Swaps in an antibody Fv against a SlyX family protein

The target, a SlyX family protein from Betaproteobacteria, possibly one domain of it: MSQEDRLAGLEIKISYLEDLVDTLNTMVAKQHDQIAMLTHEVRQLRQRQDESASPSFRSLRDELPPHY

The starting Fv, numbered sequentially along its heavy (H:) and light (L:) chains, with prefixes that target residues lack: VH: EVKLLESGGGLVKPGGSLKLSCTASGIPIKNLILSWVRQIPEKRLEWVASIAVDGDTAYPDSVAGRFTISRDNVRNILYLQMSSLRSEDTALYYCARLKRREYWGQGTLVTVSS VL: DIVMTQAAFSNPVTLGTSASISCRSTKSVRQIGGVSQLYWYLQKPGQSPQLLIYQASNRASGVPNRFSSSGSGTDFTLRISRVEAEDVGVYYCAQKNLDRRTFGGGTKLEIK

Computed backbone of the complex, before any changes:
């Protein structure tokens, strides 16, 4: 196998790895957005549940800072 | 050697449809991110579609809902299905891999005119 | 959305002298990790675009060292030392954001 053939094969493998990494980065960004949306929905549901079922416990949760 | 060759361009009336093809040789496209980029004569280049390794697709707002990128990994062909074409879609359409080592085809001309 | 701005023409240059081409963006092109996702292309007459510079400062494979790029944030400059006749064409800057690419309008290099 010539050195030229080995270099061409490595360039193809590097291309596949580069594109897989970029695809995974896009998937992570999409999943991060989905988690943020679901987190918002859970907060909305918890607020409704706290207002109807157990209003006295709501004040302790409201005092926690939202850090994520 | 890696080569990309576009085909399927032509003259089409507004509201019409056209399907572009890009035949790849020298590299299987199965594990590549591939894109379509168009160039309005003497004007800027505009990215119009990409398809990721997992098959997920991306489009700018200017073509979203009208253009669909797809590929056939067995035949090693990338496609761009264009519908609801407008005069501003008139351009030279390139298929490309837009990474540190880039590959571009020669382009195929799409003219949208009454 | 990010807008990439270039002048339509460079100042005309004499063969063998230096040329500079500017690119400005409306938002920083710097990404997490400090990497600037700015790209430079040359399109010679009748040809498809050719990558010259990736990630603001790296020459693509086969690009002569007389091509260099500098700048940060929103202002970038492509410098061509010892301009040759084969350097004639239109130079584009572009920004990458995930799969999105945004190109400048192009700058035509003119020879006196």
């Amino acid at each position: 196998m010539s050195q030229e053939d080995r270099l061409a094969g490595l360039e193809i493998k590097i291309s596949y790895l580069e594109d897989l990494v970029d695809t995974l980065n896009t998937m992570v960004a999409k999943q991060h957005d989905q988690i943020a949306m679901l987190t918002h929905e859970v907060r909305q549901l918890r607020q409704r549940q706290d207002e109807s079922a157990s209003p006295s416990f709501r004040s302790l949760r409201d005092e926690l800072p939202p850090h994520y | 050697e890696v080569k990309l060759l576009e085909s399927g361009g032509g003259l089409v009336k507004p509201g019409g449809s056209l399907k572009l093809s890009c035949t790849a040789s020298g590299i299987p496209i199965k594990n590549l991110i591939l894109s379509w980029v168009r160039q309005i004569p003497e004007k800027r280049l505009e990215w119009v579609a990409s398809i990721a390794v997992d098959g997920d697709t991306a489009y700018p707002d200017s073509v979203a809902g009208r253009f669909t990128i797809s590929r056939d990994n067995v035949r090693n062909i990338l496609y761009l299905q264009m519908s609801s074409l407008r005069s501003e879609d008139t351009a030279l359409y390139y298929c490309a891999r837009l990474k540190r080592r880039e590959y571009w085809g020669q382009g195929t001309l799409v003219t949208v005119s009454s | 959305d990010i807008v990439m701005t270039q002048a339509a023409f460079s100042n005309p240059v004499t063969l063998g002298t230096s040329a500079s081409i500017s690119c400005r963006s409306t938002k920083s092109v710097r990404q997490i990790g400090g990497v600037s996702q700015l790209y430079w292309y040359l399109q010679k007459p009748g040809q498809s675009p050719q990558l010259l510079i990736y990630q603001a400062s790296n020459r693509a494979s086969g690009v002569p060292n007389r091509f260099s790029s500098s700048g940060s944030g929103t202002d970038f400059t492509l410098r061509i030392s010892r301009v040759e006749a084969e350097d004639v064409g239109v130079y584009y800057c572009a920004q990458k954001n995930l799969d999105r690419r945004t190109f400048g309008g192009g700058t035509k290099l003119e020879i006196k």

Every structure and every change in binding described here is a prediction, not a measurement.

1. What does H:Asn31→Trp + H:Leu32→Arg + H:Lys99→His do to the starting design? Predicted binding is about the same, so the start remains the incumbent. In CDR-H1, H:Trp31 still lies against Tyr16, but H:Arg32 only grazes Ser15 and Tyr16, where leucine made close contact. In CDR-H3, H:His99 gives up the lysine's salt bridge to Asp22, instead touching Ser15 and hydrogen-bonding to Glu18. Contacts also come and go elsewhere, so gains and losses may cancel.

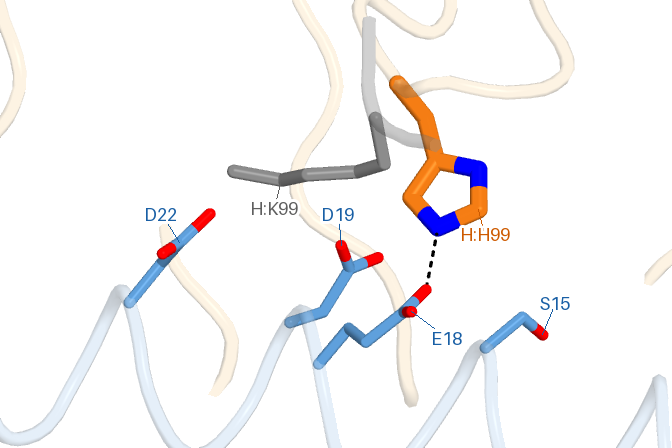
H:Lys99→His is shown with the old side chain in gray, the new one in orange, and target residues Ser15, Glu18, Asp19 and Asp22 in blue. Only one of the repeated predictions is pictured each time, with dashes for its possible hydrogen bonds; the text goes by what most predictions agree on, which may be fewer bonds.

2. How does H:Ile33→Arg + H:Arg97→Pro + L:Asp99→Glu fare? It is predicted to bind far more weakly, and no reliable pose emerges. In the incumbent, H:Ile33 rests against Asp19 and Asp22, H:Arg97 forms salt bridges with Glu18 and Asp19, and L:Asp99 just brushes Thr26. Proline cannot replace that positive charge, which may be part of the cost.

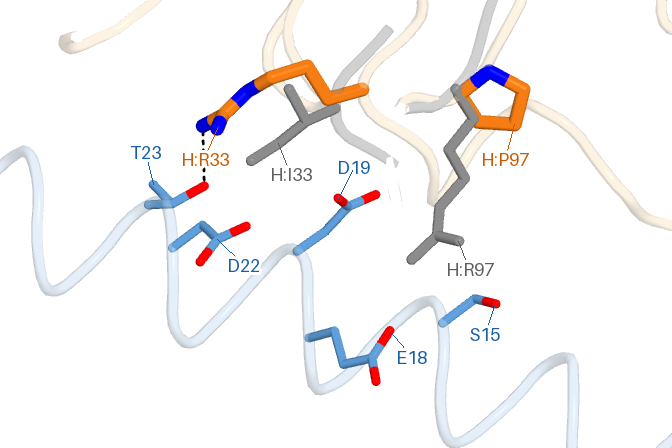
H:Ile33→Arg and H:Arg97→Pro are drawn with Ser15, Glu18, Asp19, Asp22 and Thr23.

3. What comes of H:Pro28→Asn + H:Asp54→Gly + H:Lys99→Arg? The set is computed to be unfavorable. Glycine removes the CDR-H2 side chain beside Thr23, arginine keeps the charge facing Asp22 but alters its shape, and asparagine loosens a backbone that hydrogen-bonds to Tyr16. The pose is too uncertain to show which matters.

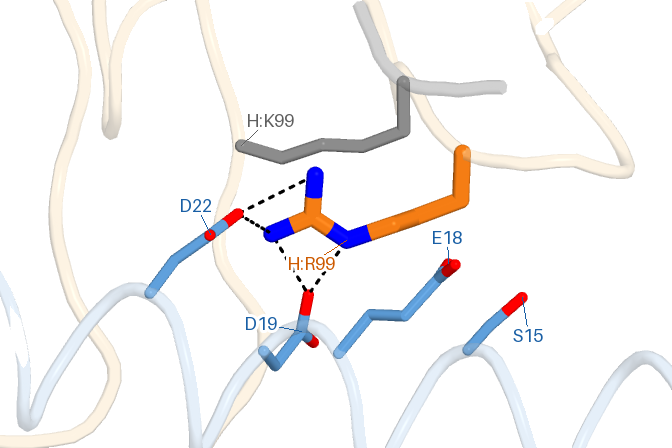
H:Lys99→Arg appears beside Ser15, Glu18, Asp19 and Asp22.

4. Where does H:Pro28→Phe + H:Leu32→Pro + H:Arg101→Tyr lead? It is predicted to destabilize the complex greatly, leaving no trustworthy pose. Moving a proline along CDR-H1 could reshape the loop that meets Ser15 and Tyr16. Tyrosine also cannot keep the salt bridge from H:Arg101 to Glu11, though its share in the result is unknown.

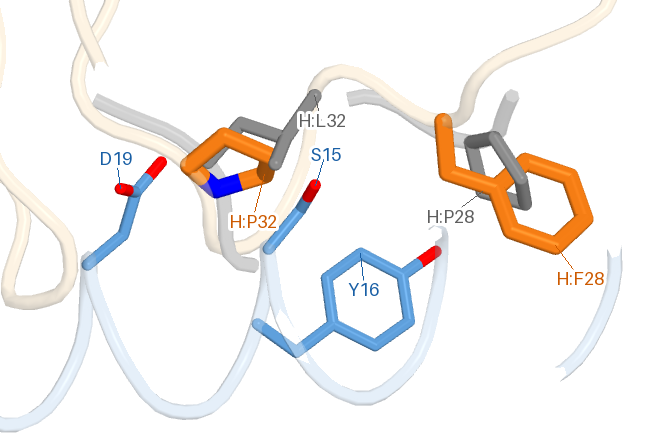
H:Leu32→Pro and H:Pro28→Phe are shown near Ser15, Tyr16 and Asp19, with the variant laid onto the earlier design's pose.

5. What is the effect of H:Ile33→Tyr + H:Arg97→Lys? The pair is predicted to bind more weakly, and its placement is uncertain. Lysine stays positive but lacks arginine's broad, forked tip, which may help span Glu18 and Asp19. The tyrosine ring could also crowd the space that isoleucine occupies beside Asp19 and Asp22.

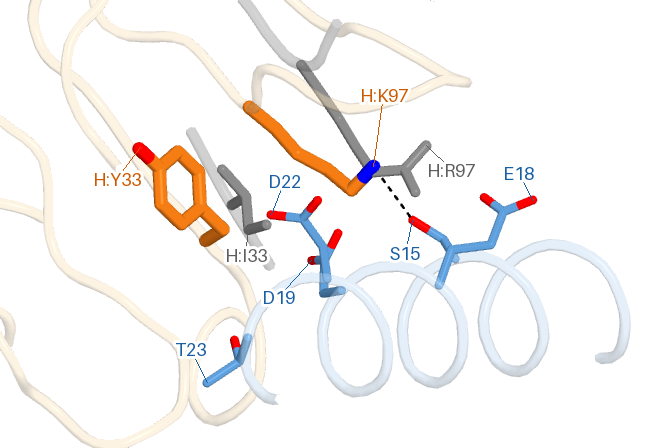
H:Arg97→Lys and H:Ile33→Tyr are seen with Ser15, Glu18, Asp19, Asp22 and Thr23.

6. How does the Fv respond to H:Arg100→Pro + L:Leu98→Val + L:Asp99→Glu? The swaps are predicted to destabilize the complex, with no dependable pose. H:Arg100 touches Glu18 and hydrogen-bonds to it through the backbone, and proline has no amide hydrogen to donate. That is a plausible cost, since the original CDR-L3 residues only skim Thr26 and Ala29.

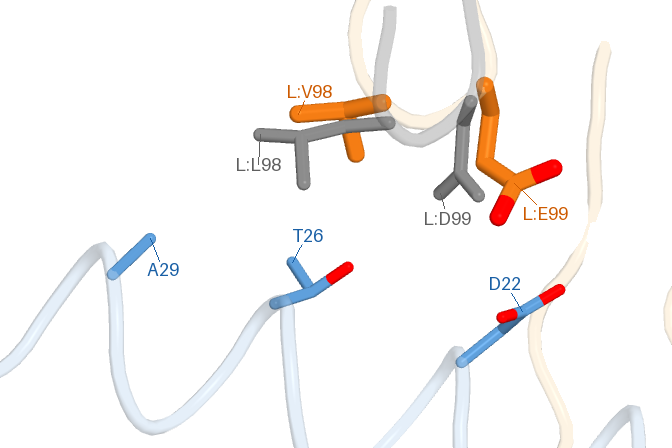
L:Leu98→Val and L:Asp99→Glu are drawn near Asp22, Thr26 and Ala29.

7. What happens with H:Leu32→Ile + H:Ile33→Val + H:Arg100→Phe? The combination is computed to be strongly unfavorable, and its geometry is unresolved. The CDR-H1 swaps look mild, but they change the shapes fitted against Ser15, Tyr16, Asp19 and Asp22. Phenylalanine also removes a positive charge next to Glu18. Either kind of change could contribute.

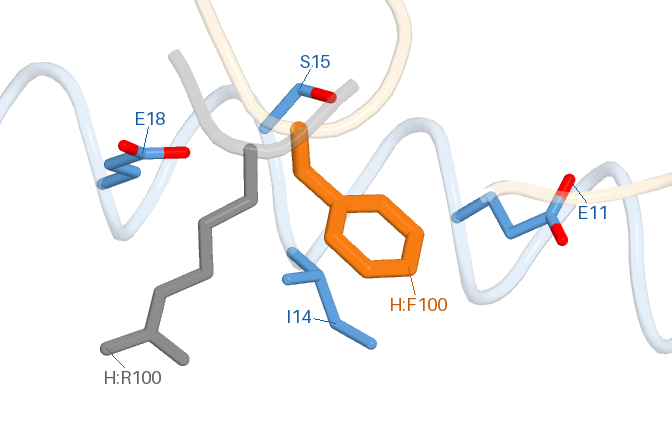
H:Arg100→Phe is shown among Glu11, Ile14, Ser15 and Glu18.

8. What does H:Ile33→Val + H:Arg97→Tyr + L:Lys96→Asn bring? This variant is predicted to bind much more weakly and cannot be placed with confidence. Besides shortening H:Ile33, it neutralizes H:Arg97, the partner of Glu18 and Asp19, and L:Lys96, a partner of Asp22. This acidic stretch of helix probably needs those opposing charges.

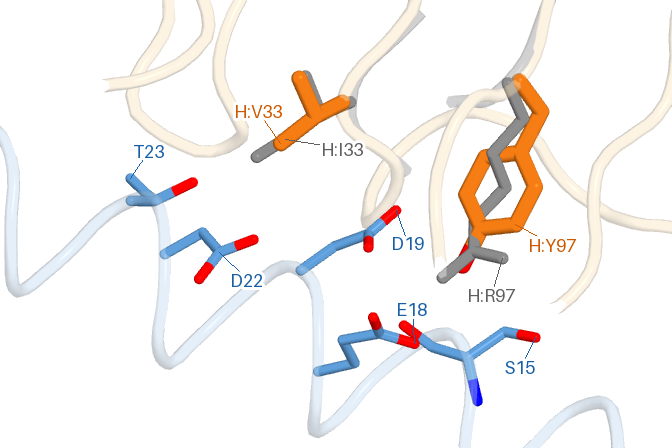
H:Arg97→Tyr and H:Ile33→Val appear with Ser15, Glu18, Asp19, Asp22 and Thr23, the variant being laid onto the earlier design's pose.

9. How does H:Pro28→Phe + H:Leu32→Trp + L:Asp99→Ile compare with the incumbent? It is predicted to destabilize the complex severely. Large rings enter the loop beside Ser15 and Tyr16, where they may not fit, and a hydrophobic side chain replaces the acid near Thr26. Without a credible pose, crowding is only a guess.

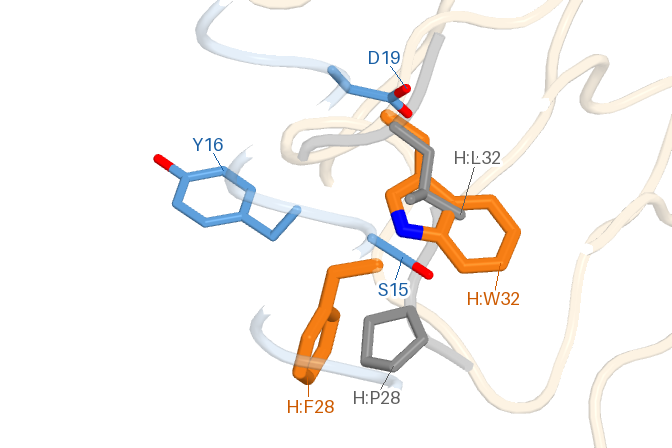
H:Leu32→Trp and H:Pro28→Phe are drawn beside Ser15, Tyr16 and Asp19.

10. What follows from H:Ile33→Met + L:Asp99→Leu? The pair is computed to be highly unfavorable, and the pose is in doubt. Flexible methionine may fill the space by Asp19 and Asp22 less well than branched isoleucine, while leucine removes a charge near Thr26. The original contacts do not explain so large a loss.

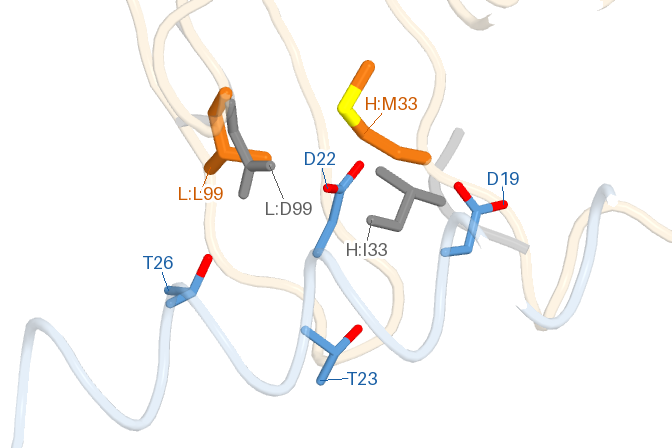
H:Ile33→Met and L:Asp99→Leu are shown with Asp19, Asp22, Thr23 and Thr26.

11. What is the result of H:Ile33→Arg + H:Asp54→Ala + H:Lys99→Arg? The Fv is predicted to bind far more weakly, with no settled pose. Alanine offers Thr23 a smaller, nonpolar neighbor, and the arginines bring bulk toward Asp19 and Asp22. Extra positive charge evidently does not guarantee a gain on an acidic surface, perhaps because it also needs room.

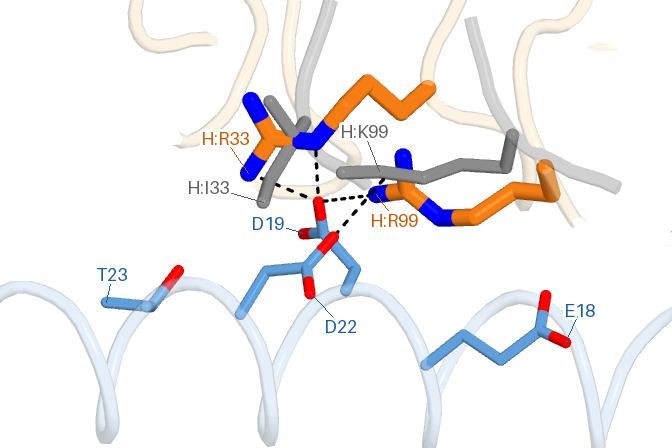
H:Lys99→Arg and H:Ile33→Arg are seen near Glu18, Asp19, Asp22 and Thr23.

12. How does H:Leu32→Arg + H:Asp54→Ser turn out? It is predicted to destabilize the complex, though the structure is uncertain. The swaps replace the leucine against Ser15 and Tyr16 and shorten the side chain at Thr23. The same arginine came with no net change in step 1, so either the serine is costly or the other swaps there compensated.

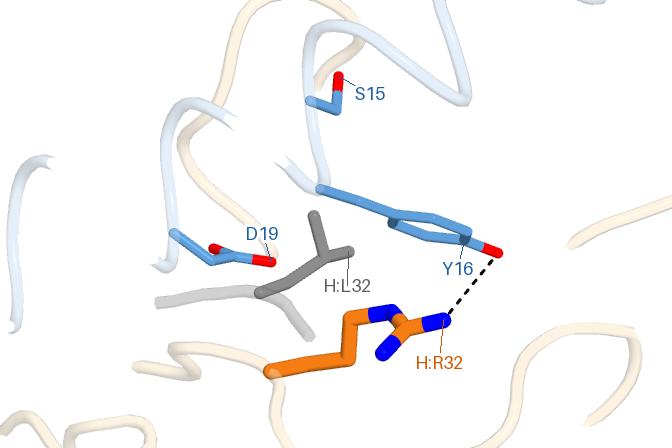
H:Leu32→Arg is drawn with Ser15, Tyr16 and Asp19.

13. What about H:Ala52→Gly + H:Asp54→Ser? The pair is computed to be unfavorable and yields no convincing pose. Both original residues sit against Thr23, and both replacements are smaller. The loss may reflect poorer coverage of that threonine, or a CDR-H2 loop made more flexible by glycine.

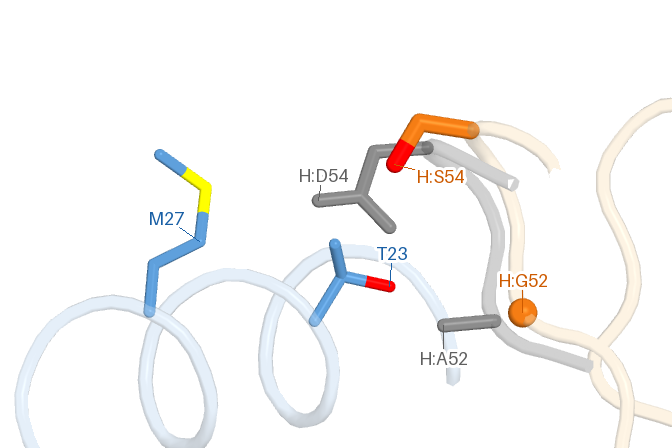
H:Asp54→Ser and H:Ala52→Gly appear beside Thr23 and Met27.

14. What does H:Pro28→Asp + L:Lys96→Arg do? It is predicted to bind more tightly and becomes the incumbent, carrying both swaps forward. H:Asp28 keeps the backbone hydrogen bond to Tyr16, and L:Arg96 keeps the salt bridge to Asp22. Elsewhere, H:Val2 reaches Ile12, H:Ile27 meets Tyr16 and H:Arg97 gains a hydrogen bond to Ser15, while H:Arg100 loses its backbone bond to Glu18 and H:Lys99 its close packing with Asp19. The gain may come from this resettling, but neither swap can be credited alone.

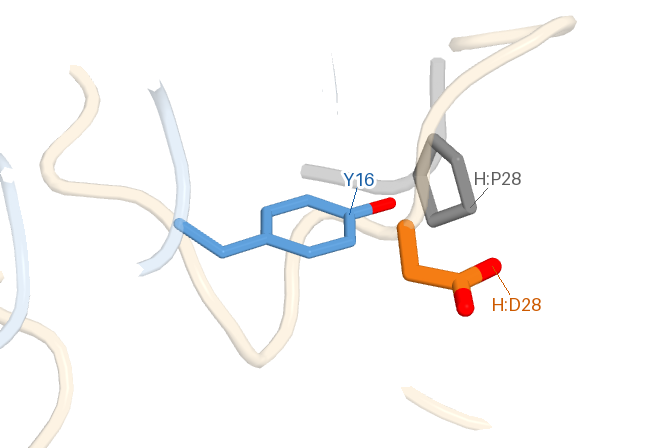
H:Pro28→Asp is shown next to Tyr16.

15. How does H:Ile27→Leu + H:Leu32→Val + H:Asp56→Glu perform? It is predicted to bind more weakly than the new incumbent. H:Glu56 preserves the aspartate's salt bridge to Lys30, and both CDR-H1 replacements still touch Tyr16. However, H:Leu27 and H:Val2 lose Ile12, and the shorter H:Val32 loses Ser15. Side-chain shape seems to matter here even when hydrophobic character is kept.

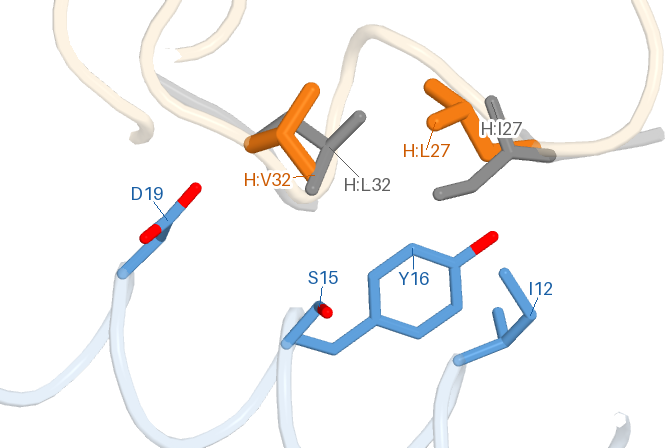
H:Leu32→Val and H:Ile27→Leu are drawn with Ile12, Ser15, Tyr16 and Asp19.

16. What comes of H:Asp54→Asn + H:Arg101→Phe + L:Ala56→Gly? The set is predicted to stabilize the complex, and all three swaps enter the incumbent. H:Phe101 trades a salt bridge with Glu11 for nonpolar contact with Glu11 and Ile14. H:Asn54 stays against Thr23, and L:Gly56, in CDR-L2, makes no lasting target contact. CDR-L3 settles against Thr26 and Ala29, and L:Asp99 takes over the Lys30 salt bridge from H:Asp56, while CDR-H3 loses some contact with Ser15 and Glu18. Covering Ile14 may help, but no variant isolates it, and the similar tyrosine was part of the losing set in step 4.

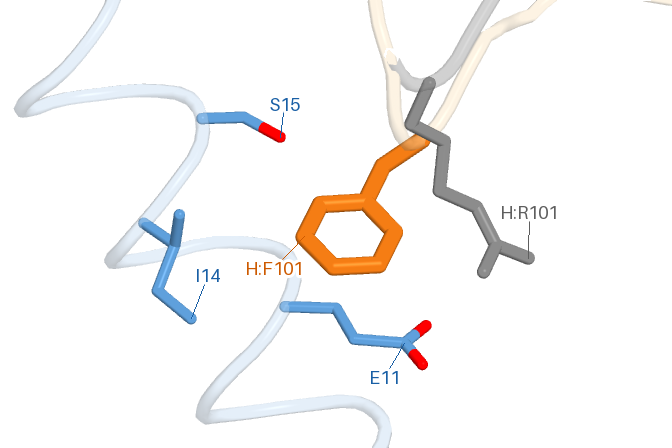
H:Arg101→Phe is seen with Glu11, Ile14 and Ser15.

17. Where does H:Arg97→Leu + L:Asp99→Asn leave the design? The pair is computed to be very unfavorable, so the incumbent stays. H:Leu97 only grazes Asp19, forfeiting arginine's hydrogen bond to Ser15 and its salt bridges to Glu18 and Asp19. L:Asn99 hydrogen-bonds to Thr26 but loses the salt bridge to Lys30. The lost charge pairs probably explain much of the drop, in line with the earlier losses involving these positions.

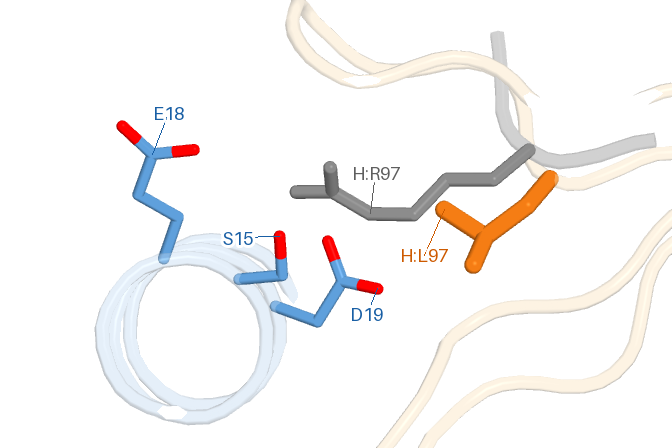
H:Arg97→Leu is shown beside Ser15, Glu18 and Asp19.

18. What is the effect of H:Asp28→Pro + H:Ile33→Val + L:Asp99→Asn? It is predicted to bind more weakly and is not kept. The restored proline retains the backbone hydrogen bond to Tyr16. H:Val33 still holds Asp19 but no longer reaches Asp22, and L:Asn99 loses Lys30 and only brushes Thr26. Isoleucine's extra carbon and aspartate's charge may both contribute.

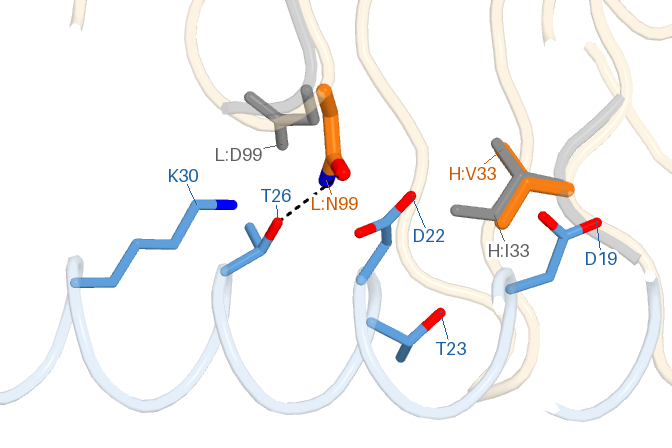
H:Ile33→Val and L:Asp99→Asn appear with Asp19, Asp22, Thr23, Thr26 and Lys30.

The best design overall is the incumbent from step 16, carrying H:Pro28→Asp + H:Asp54→Asn + H:Arg101→Phe + L:Ala56→Gly + L:Lys96→Arg. It is predicted to bind far more tightly than the start, with moderate confidence in the modelled interface.

Its sequence is: VH: EVKLLESGGGLVKPGGSLKLSCTASGIDIKNLILSWVRQIPEKRLEWVASIAVNGDTAYPDSVAGRFTISRDNVRNILYLQMSSLRSEDTALYYCARLKRFEYWGQGTLVTVSS VL: DIVMTQAAFSNPVTLGTSASISCRSTKSVRQIGGVSQLYWYLQKPGQSPQLLIYQGSNRASGVPNRFSSSGSGTDFTLRISRVEAEDVGVYYCAQRNLDRRTFGGGTKLEIK

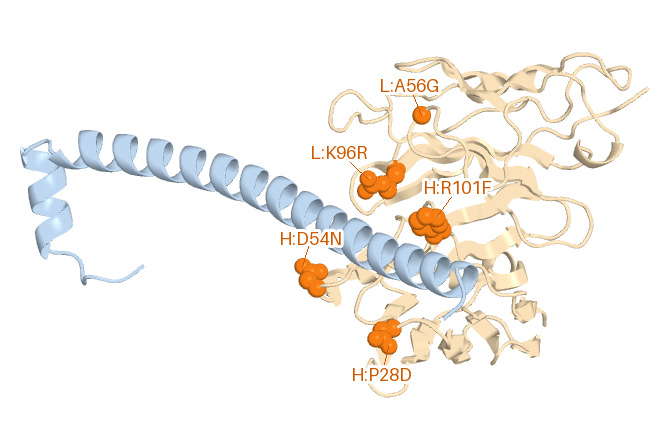
The whole final complex is shown with the target in pale blue, the binder in pale orange, and side chains that differ from the start as orange spheres.

What does this target want from a binder? Along the helical surface from Glu11 to Lys30, the predictions favor well-placed positive charges at the acidic center: H:Arg97 for Glu18 and Asp19, H:Lys99 for Asp19 and Asp22, H:Arg100 for Glu18, and L:Arg96 for Asp22. Toward one end, they favor hydrophobic cover for Ile12, Ile14 and Tyr16, supplied by H:Val2, H:Ile27, H:Leu32 and H:Phe101. Toward the other, they favor H:Ala52, H:Val53 and H:Asn54 around Thr23, L:Leu98 against Thr26 and Ala29, and an acid, L:Asp99, facing Lys30. Backbone hydrogen bonds from H:Asp28, H:Ile33 and H:Val53 hold Tyr16, Asp19 and Thr23.

The predictions argue against replacing H:Arg97, H:Ile33 or L:Asp99, even with close relatives, since every variant that did so lost ground. They also disfavor shrinking the side chains around Thr23, putting proline at H:32 or H:100, and placing large rings at H:28 or H:32. Because swaps always came in groups, these preferences are inferences from combinations, and are least certain where the pose was unresolved.